# Fitting a nanobody to a CheC domain protein

A glutamate projected from a helix of the target, a CheC domain protein from Bacillota, and took hydrogen bonds from the backbone of three consecutive residues in the starting nanobody. Nonpolar helical surface and an acidic patch lay nearby. All structures and binding outcomes here were computed, not measured.

Target sequence: MRAEYIRPFLAAAVEVLKTDFGVDRVERGELRIETSYYTTQEVTAIIGMTGEIEGTAMFGTNKTTARRMVEAVTGTLPPVFDELAESAFAEFGNVVCGRASMLFEQQGWQCTISPPTVVIGRGAIISNGGIQRLVVPLETPLGEVQLAVALRPAGQPARA

Starting nanobody: EVQLVESGGGVVQPGGSLRLSCAASGFHFQYYRMSWVRQAPGKGPEWVSRIFAHTGIAYYADSVKGRFTISRDNSKNTLYLQMNSLRPEDTALYYCARWQAKKISIDSSSQGTLVTVSS

Here is the predicted structure of the unmutated complex.
């Protein structure tokens, strides 16, 4: 799987964390390629992509980090993980993917994102339809957010 | 280039209503969280209201809660602020802005729209 498919998401995620969540520094972990089933984290946002690039993007974190993300935008730390924290994390995934799709369009690739789906609870298994995942953990003062993308060009050429 | 064009301001009596609009262009509006910011004469800028890009969840400064309603129409690239029960202290130049978590930032292309509340 090519690193070029995750780079627009990395750029967008770093930008969103800094500008929208006031994060001062984002440390990127090592890029990994995963071929097994994706296993959800405590809070996982899933966004589908369609068009000339297709597949899924997944953002994973824990409940404490999601609550801190709410605090970063509202000024108040929720005492428990609730629907607002779920919505804030869904919003993060949506905005990152939307901005990443804009970067793909600038490179000549048309794509559209789906509304985010949020899965609450560790250990749910997500199939990426045989597409390898590119995975990068992002370490922030709010906590770790894992970015994973399983993307491919749509309609592979018949020629080899 | 990013452009944010505010409109709908004017002179209104206390207790009146106004609806502000902000036409956005030069960026993919639907992927940006937005805010209204105001600056009263002789004061620094203050945020008034903020809205999520996708879910539409909105936040308000304490001074305007229950009186103002922020909304957006992503299909028209437009941000709105419905202002009801206006007070003299709401008199200010109103700007729309892309959300910034730690600071109030007004885009240099934004001219704002003036709201004057006077008897």
């Amino acid at each position: 799987m090519r690193a070029e498919y995750i780079r627009p998401f990395l750029a967008a995620a770093v930008e969103v964390l800094k500008t929208d969540f006031g994060v001062d520094r984002v440390e990127r972990g090592e890029l990994r390629i995963e071929t097994s089933y994706y296993t959800t984290q405590e809070v996982t946002a899933i966004i589908g992509m369609t068009g000339e690039i297709e597949g899924t993007a997944m953002f994973g974190t824990n409940k404490t980090t999601a609550r801190r993300m709410v605090e970063a935008v509202t000024g108040t730390l929720p005492p428990v993980f609730d629907e607002l924290a779920e919505s804030a994390f869904a919003e993060f995934g949506n905005v990152v993917c939307g901005r990443a799709s804009m970067l793909f369009e600038q490179q000549g690739w048309q794509c559209t994102i789906s509304p985010p789906t949020v899965v609450i609870g560790r250990g749910a298994i997500i199939s990426n339809g045989g597409i390898q995942r590119l995975v990068v953990p992002l370490e922030t003062p709010l906590g770790e957010v894992q970015l994973a993308v399983a993307l491919r060009p749509a309609g592979q050429p018949a020629r080899a | 280039e990013v452009q944010l064009v505010e409109s709908g301001g004017g002179v209104v009596q206390p207790g009146g209503s106004l609806r502000l609009s902000c036409a956005a262009s030069g960026f993919h509006f639907q992927y940006y969280r937005m805010s209204w910011v105001r600056q009263a004469p002789g004061k620094g800028p203050e945020w008034v209201s903020r809205i999520f890009a996708h879910t539409g969840i909105a936040y308000y400064a304490d001074s305007v809660k229950g009186r103002f309603t922020i909304s957006r129409d992503n299909s028209k690239n437009t941000l709105y602020l419905q202002m009801n029960s206006l007070r003299p202290e709401d008199t200010a130049l109103y700007y729309c802005a892309r959300w910034q978590a730690k600071k109030i930032s007004i885009d240099s292309s934004s001219q704002g729209t003036l709201v004057t509340v006077s008897s």

Numbering runs sequentially along each chain, not by an antibody scheme. The binder's second loop gripped that glutamate, target Glu91. Its first loop lay against target Gly98, Arg99 and Met102, and its third reached the stretch from target Thr19 to Asp24. Each round mutated the best design so far, called the parent sequence.

## Round 1: Tyr32Leu/Arg50Thr/Ala53Thr

As a result of Tyr32Leu/Arg50Thr/Ala53Thr, predicted affinity decreased. In the parent sequence, Tyr32 rested on target Arg99, Arg50 grazed target Val73, and the Ala53 backbone hydrogen-bonded to target Glu91. The variant could not be placed reliably, so no single contact could be blamed, and it was discarded.

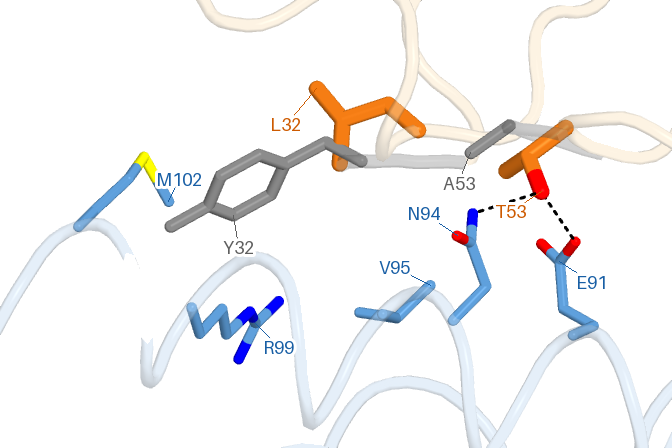
Ala53Thr and Tyr32Leu, with old side chains gray and new ones orange, near target Glu91, Arg99 and Met102 in blue. Only one of the repeated predictions is pictured each time, with dashes for its possible hydrogen bonds; the text counts only contacts that most of the models share.

## Round 2: Phe52Met/Ile57Asp/Ala101Leu

Following Phe52Met/Ile57Asp/Ala101Leu, the nanobody was expected to bind less tightly. Phe52 had covered target Val73, Ala88 and Glu91, Ile57 had met target Leu84, and Ala101 had nestled against target Asp20 and Phe21. A charge beside leucine or crowding in the third loop may have hurt, but the model was too uncertain to tell. None of the mutations was kept.

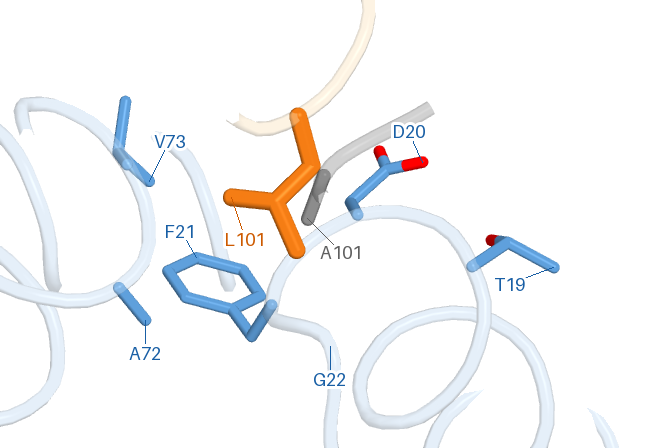
Ala101Leu beside target Thr19, Asp20, Phe21 and Gly22.

## Round 3: Arg50Val

Carrying Arg50Val, the modelled complex appeared more stable. Arginine had only brushed target Val73, and valine made no lasting contact. Elsewhere, binder Trp99 gained packing and a hydrogen bond with target Asp20, while binder Arg33 stopped packing there. The benefit therefore seemed indirect, perhaps because neighbours could resettle. Val50 entered the parent sequence.

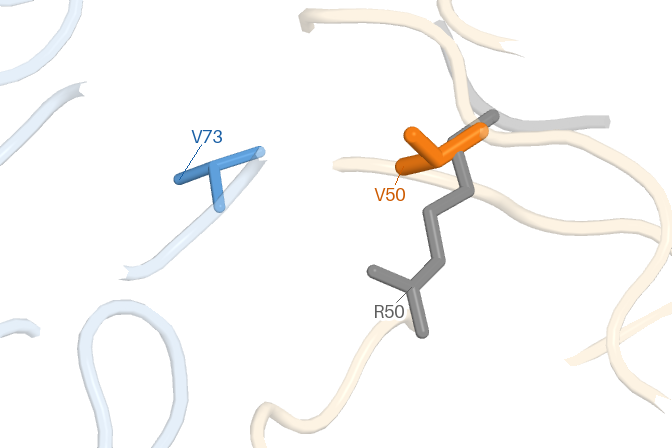
Arg50Val near target Val73.

## Round 4: Gln100His

Relative to the parent sequence, Gln100His was predicted to bind far worse. Glutamine had made only glancing contact with target Thr19, and the variant yielded no dependable binding geometry. The contacts did not explain so large a loss, and Gln100 stayed.

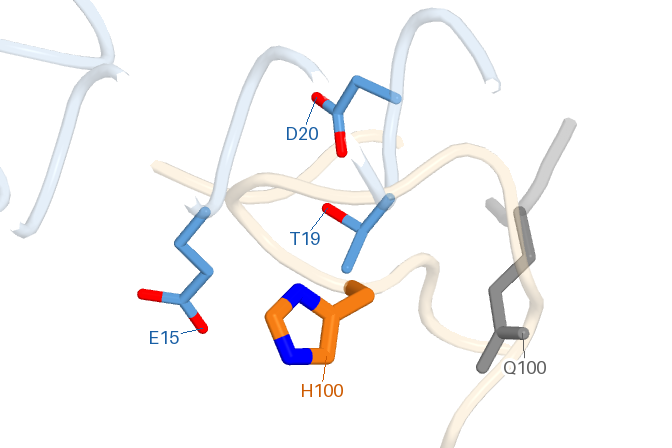
Gln100His, laid onto the earlier design's pose, near target Glu15, Thr19 and Asp20.

## Round 5: Arg33Ile/Val50Lys/Gln100His

The binder was modified through Arg33Ile/Val50Lys/Gln100His, and its computed affinity rose. Where Arg33 had touched target Phe21, Ile33 lay against target Asp20 and Glu91. Lys50, long and flexible, reached target Val73 and hydrogen-bonded to its backbone, while His100 settled against target Thr19.

All three were carried forward, though none could be credited individually. Histidine had been damaging alone, so its effect evidently depended on its neighbours.

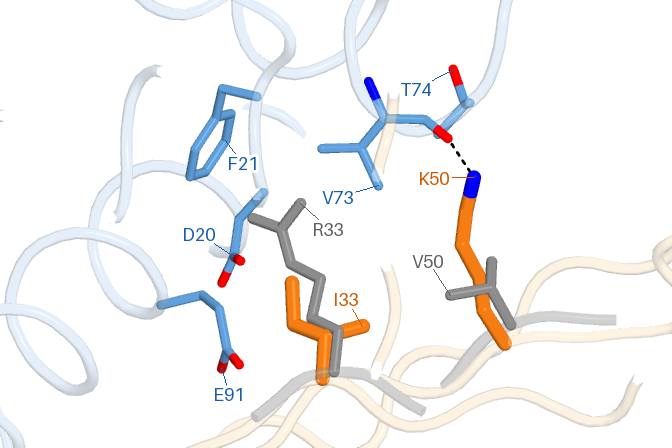
Arg33Ile and Val50Lys among target Asp20, Phe21, Val73 and Glu91.

## Round 6: His54Asp/His100Gln/Ser105Pro

The His54Asp/His100Gln/Ser105Pro variant bound worse in the prediction and was dropped. Asp54 kept its backbone bond to target Glu91 but lost histidine's packing with target Pro115 and Pro116, and it put a negative charge beside another. Gln100 scarcely reached target Thr19, and position 105 had no stable contact before or after. Both repulsion and lost packing were plausible causes.

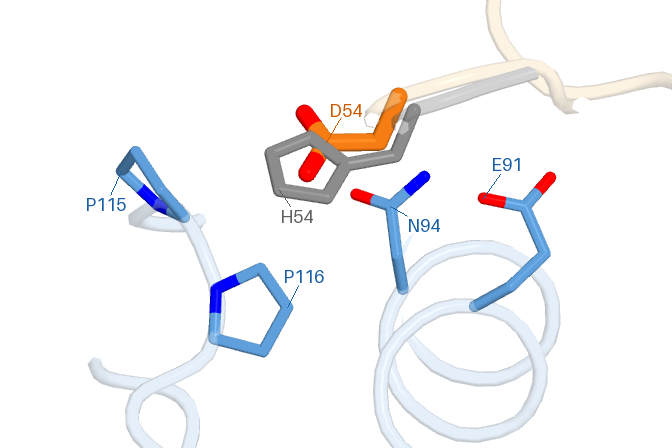
His54Asp beside target Glu91, Asn94, Pro115 and Pro116.

## Round 7: Tyr31Asn

As a result of Tyr31Asn, predicted affinity decreased sharply. Tyrosine had lain across target Gly98 and Ile113, with its backbone bonded to target Arg99. Asparagine engaged only target Gly98, hydrogen-bonding to its backbone. Satisfying the short polar side chain may have pulled the loop out of its bond to target Arg99. Tyr31 was retained.

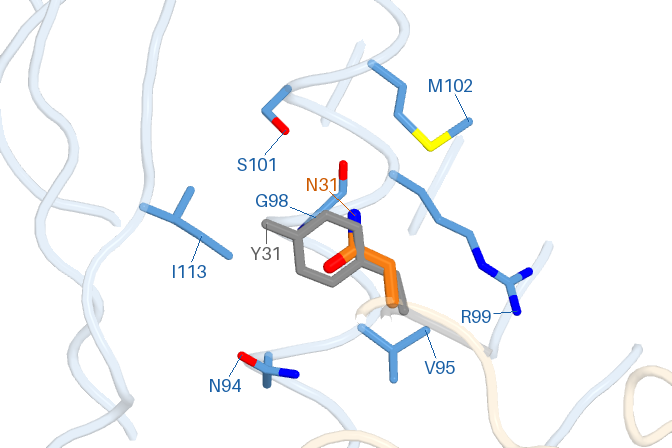
Tyr31Asn facing target Gly98, Arg99, Met102 and Ile113.

## Round 8: Phe52Leu/Ala53Lys

Following Phe52Leu/Ala53Lys, the nanobody was expected to bind much less tightly, and the pair was rejected. Both original residues had engaged target Glu91, one through its ring and the other through its backbone. Losing the ring or adding a long side chain could have disturbed this grip, but no trustworthy structure emerged to show how.

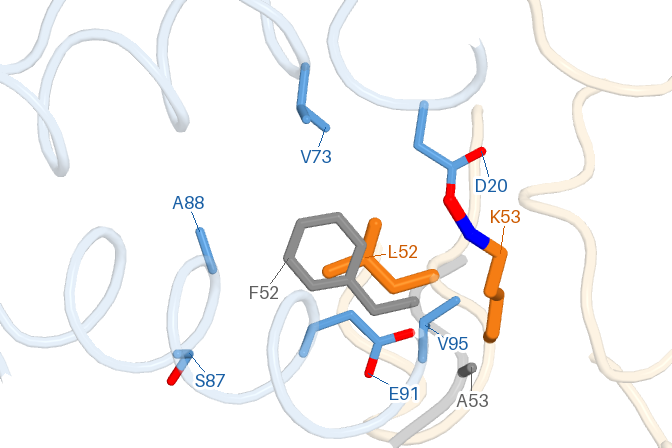
Phe52Leu and Ala53Lys near target Val73, Ala88 and Glu91.

## Round 9: Tyr32Asp

Carrying Tyr32Asp, the modelled complex appeared less stable. Aspartate replaced tyrosine's packing against target Arg99 with a salt bridge, while binder Tyr31 lost its backbone bond to that arginine. Charged groups must shed water to pair, and this pair apparently did not repay what was lost. Tyr32 stayed.

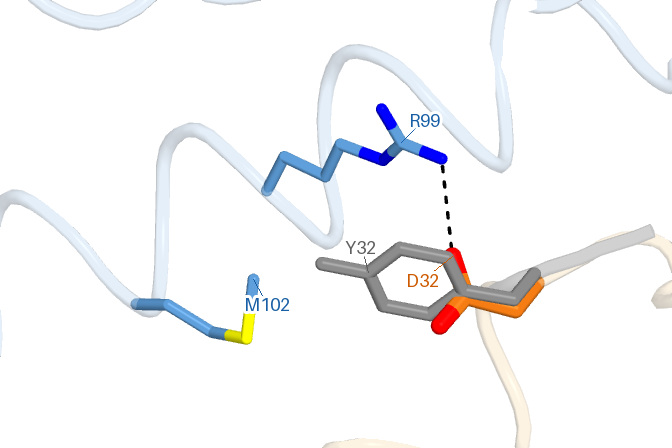
Tyr32Asp beside target Arg99 and Met102.

## Round 10: Tyr31Glu/Phe52Tyr/His54Tyr

Relative to the parent sequence, Tyr31Glu/Phe52Tyr/His54Tyr was predicted to bind far worse. It introduced a charge where Tyr31 had met target Gly98 and Ile113, and enlarged both rings beside target Glu91. Without a credible model of the complex, these effects could not be separated. The variant was set aside.

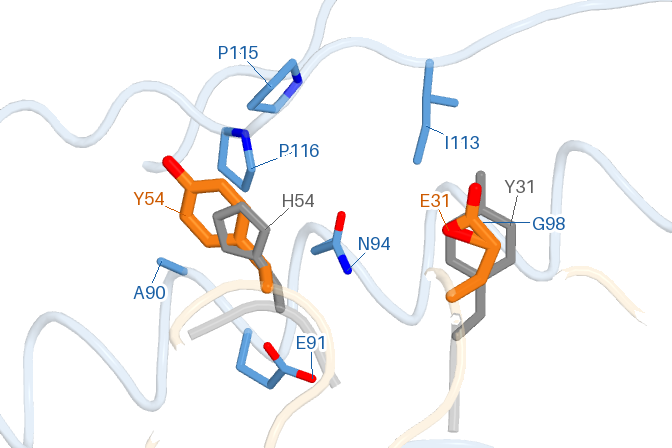
His54Tyr and Tyr31Glu with target Glu91, Gly98, Ile113 and Pro116.

## Round 11: Tyr31Gln/Lys50Trp/Thr55Leu

When the binder was modified through Tyr31Gln/Lys50Trp/Thr55Leu, its computed affinity fell steeply. Each position still touched the target but lost a hydrogen bond: Gln31 to target Arg99, Trp50 to target Val73, and Leu55 to target Glu91. Binder His54 also left target Pro115 and Pro116. The losses may have added up, and nothing was carried forward.

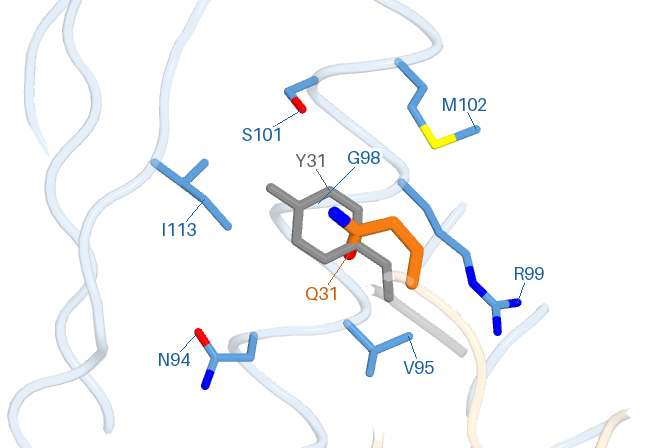
Tyr31Gln facing target Gly98, Arg99, Met102 and Ile113.

## Round 12: Phe52His

The Phe52His variant bound far worse in the prediction. Histidine still touched target Glu91 but lost target Val73 and Ala88, and the backbone bond from binder Tyr31 to target Arg99 disappeared. This single mutation suggested that a smaller, polar ring suited the nonpolar patch poorly. Phe52 was retained.

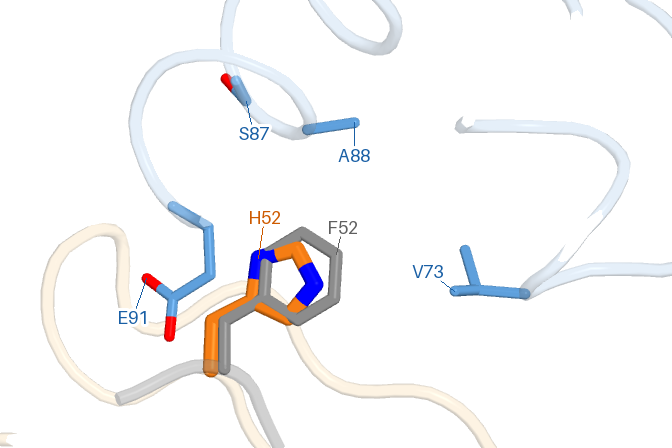
Phe52His among target Val73, Ser87, Ala88 and Glu91.

## Round 13: Thr55Asn/Ile57Val

As a result of Thr55Asn/Ile57Val, predicted affinity increased greatly. Asn55 hydrogen-bonded to target Ser87, replacing threonine's packing there and its backbone bond to target Glu91. The shorter Val57 left target Leu84 and only skimmed target Ser87.

Binder His54 gained packing with target Ala90 and Glu91 and another hydrogen bond to the glutamate, although it lost target Pro115 and binder Lys50 stopped packing against target Val73. The loop had probably found a closer fit around the glutamate. Both mutations joined the parent sequence, their separate contributions unknown.

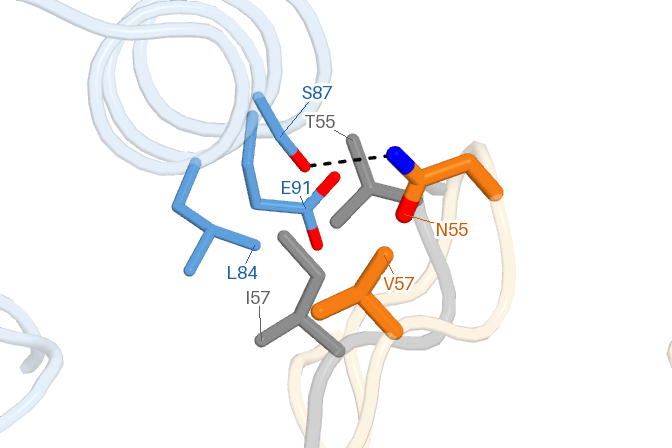
Thr55Asn and Ile57Val near target Leu84, Ser87 and Glu91.

## Round 14: Tyr31Trp

Following Tyr31Trp, the nanobody was expected to bind much less tightly. Tryptophan kept all of tyrosine's contacts and added target Asn94, while binder Tyr59 and Trp99 gained target Val73. Binder His28, however, lost a hydrogen bond to target Glu105. The bulkier ring may have strained the loop, but the contacts hardly explained the size of the loss. Tyr31 stayed.

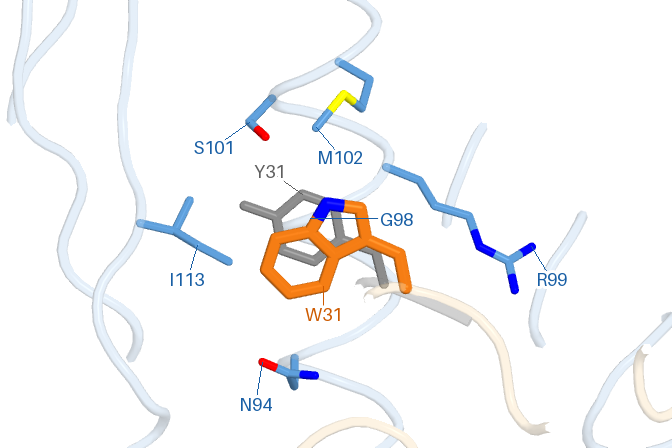
Tyr31Trp among target Asn94, Gly98, Met102 and Ile113.

## Round 15: Tyr31Gly

Carrying Tyr31Gly, the modelled complex appeared about as stable as before, and the parent sequence stood. Glycine gave up packing with target Gly98, Met102 and Ile113 but preserved the backbone bond to target Arg99. Binder Gln30 gained a backbone bond to target Asn94, while binder Lys102 lost its bond to target Gly22. The ring thus seemed dispensable, perhaps because glycine's flexibility let the backbone compensate.

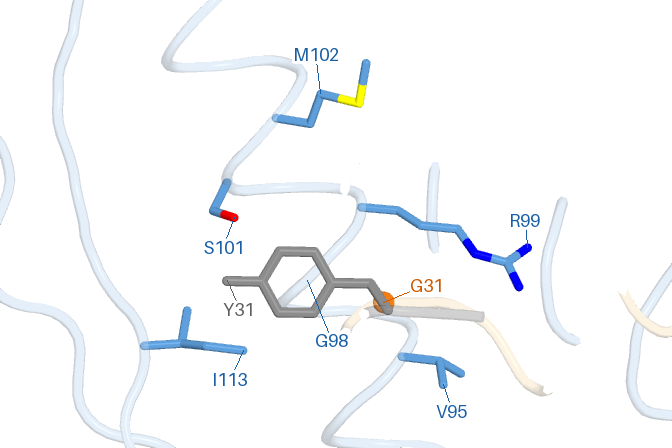
Tyr31Gly facing target Gly98, Arg99, Met102 and Ile113.

## The design carrying Arg33Ile/Arg50Lys/Thr55Asn/Ile57Val/Gln100His

The best design came from round 13 and was predicted, with a confidently modelled interface, to bind far better than the starting nanobody.

Final sequence: EVQLVESGGGVVQPGGSLRLSCAASGFHFQYYIMSWVRQAPGKGPEWVSKIFAHNGVAYYADSVKGRFTISRDNSKNTLYLQMNSLRPEDTALYYCARWHAKKISIDSSSQGTLVTVSS

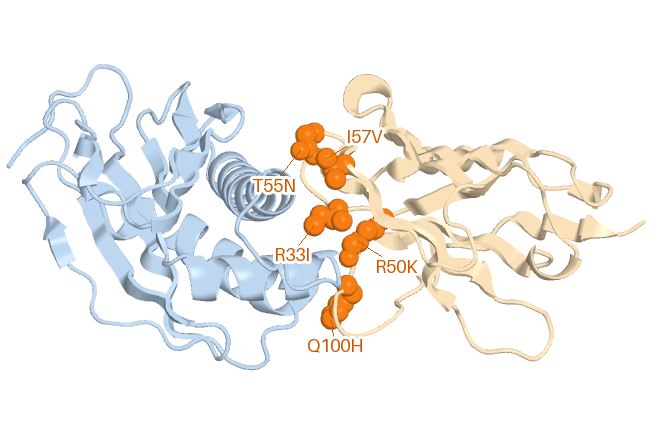
The final complex, with the target pale blue, the binder pale orange and side chains that differ from the start as orange spheres.

## What the predictions favored

The predictions favored a second loop fitted closely around target Glu91: nonpolar Phe52 over target Val73 and Ala88, small Ala53 offering its backbone, His54 both packing and hydrogen-bonding, and Asn55, introduced with Val57, bonding to target Ser87. Ile33, Lys50 and His100 were favored as a set. On the flanks, aromatic Tyr32 covered target Arg99, Trp99 and Ala101 bonded to the target backbone at Asp20 and Thr19, and positive Lys102 paired with target Asp24.

Binder position 31 accepted tyrosine or glycine, but not asparagine or tryptophan. The predictions also disfavored aspartate at 32, His100 without its companion mutations, and every variant that replaced Phe52 or His54. An added salt bridge or a larger ring did not raise predicted affinity where it came with the loss of an existing hydrogen bond.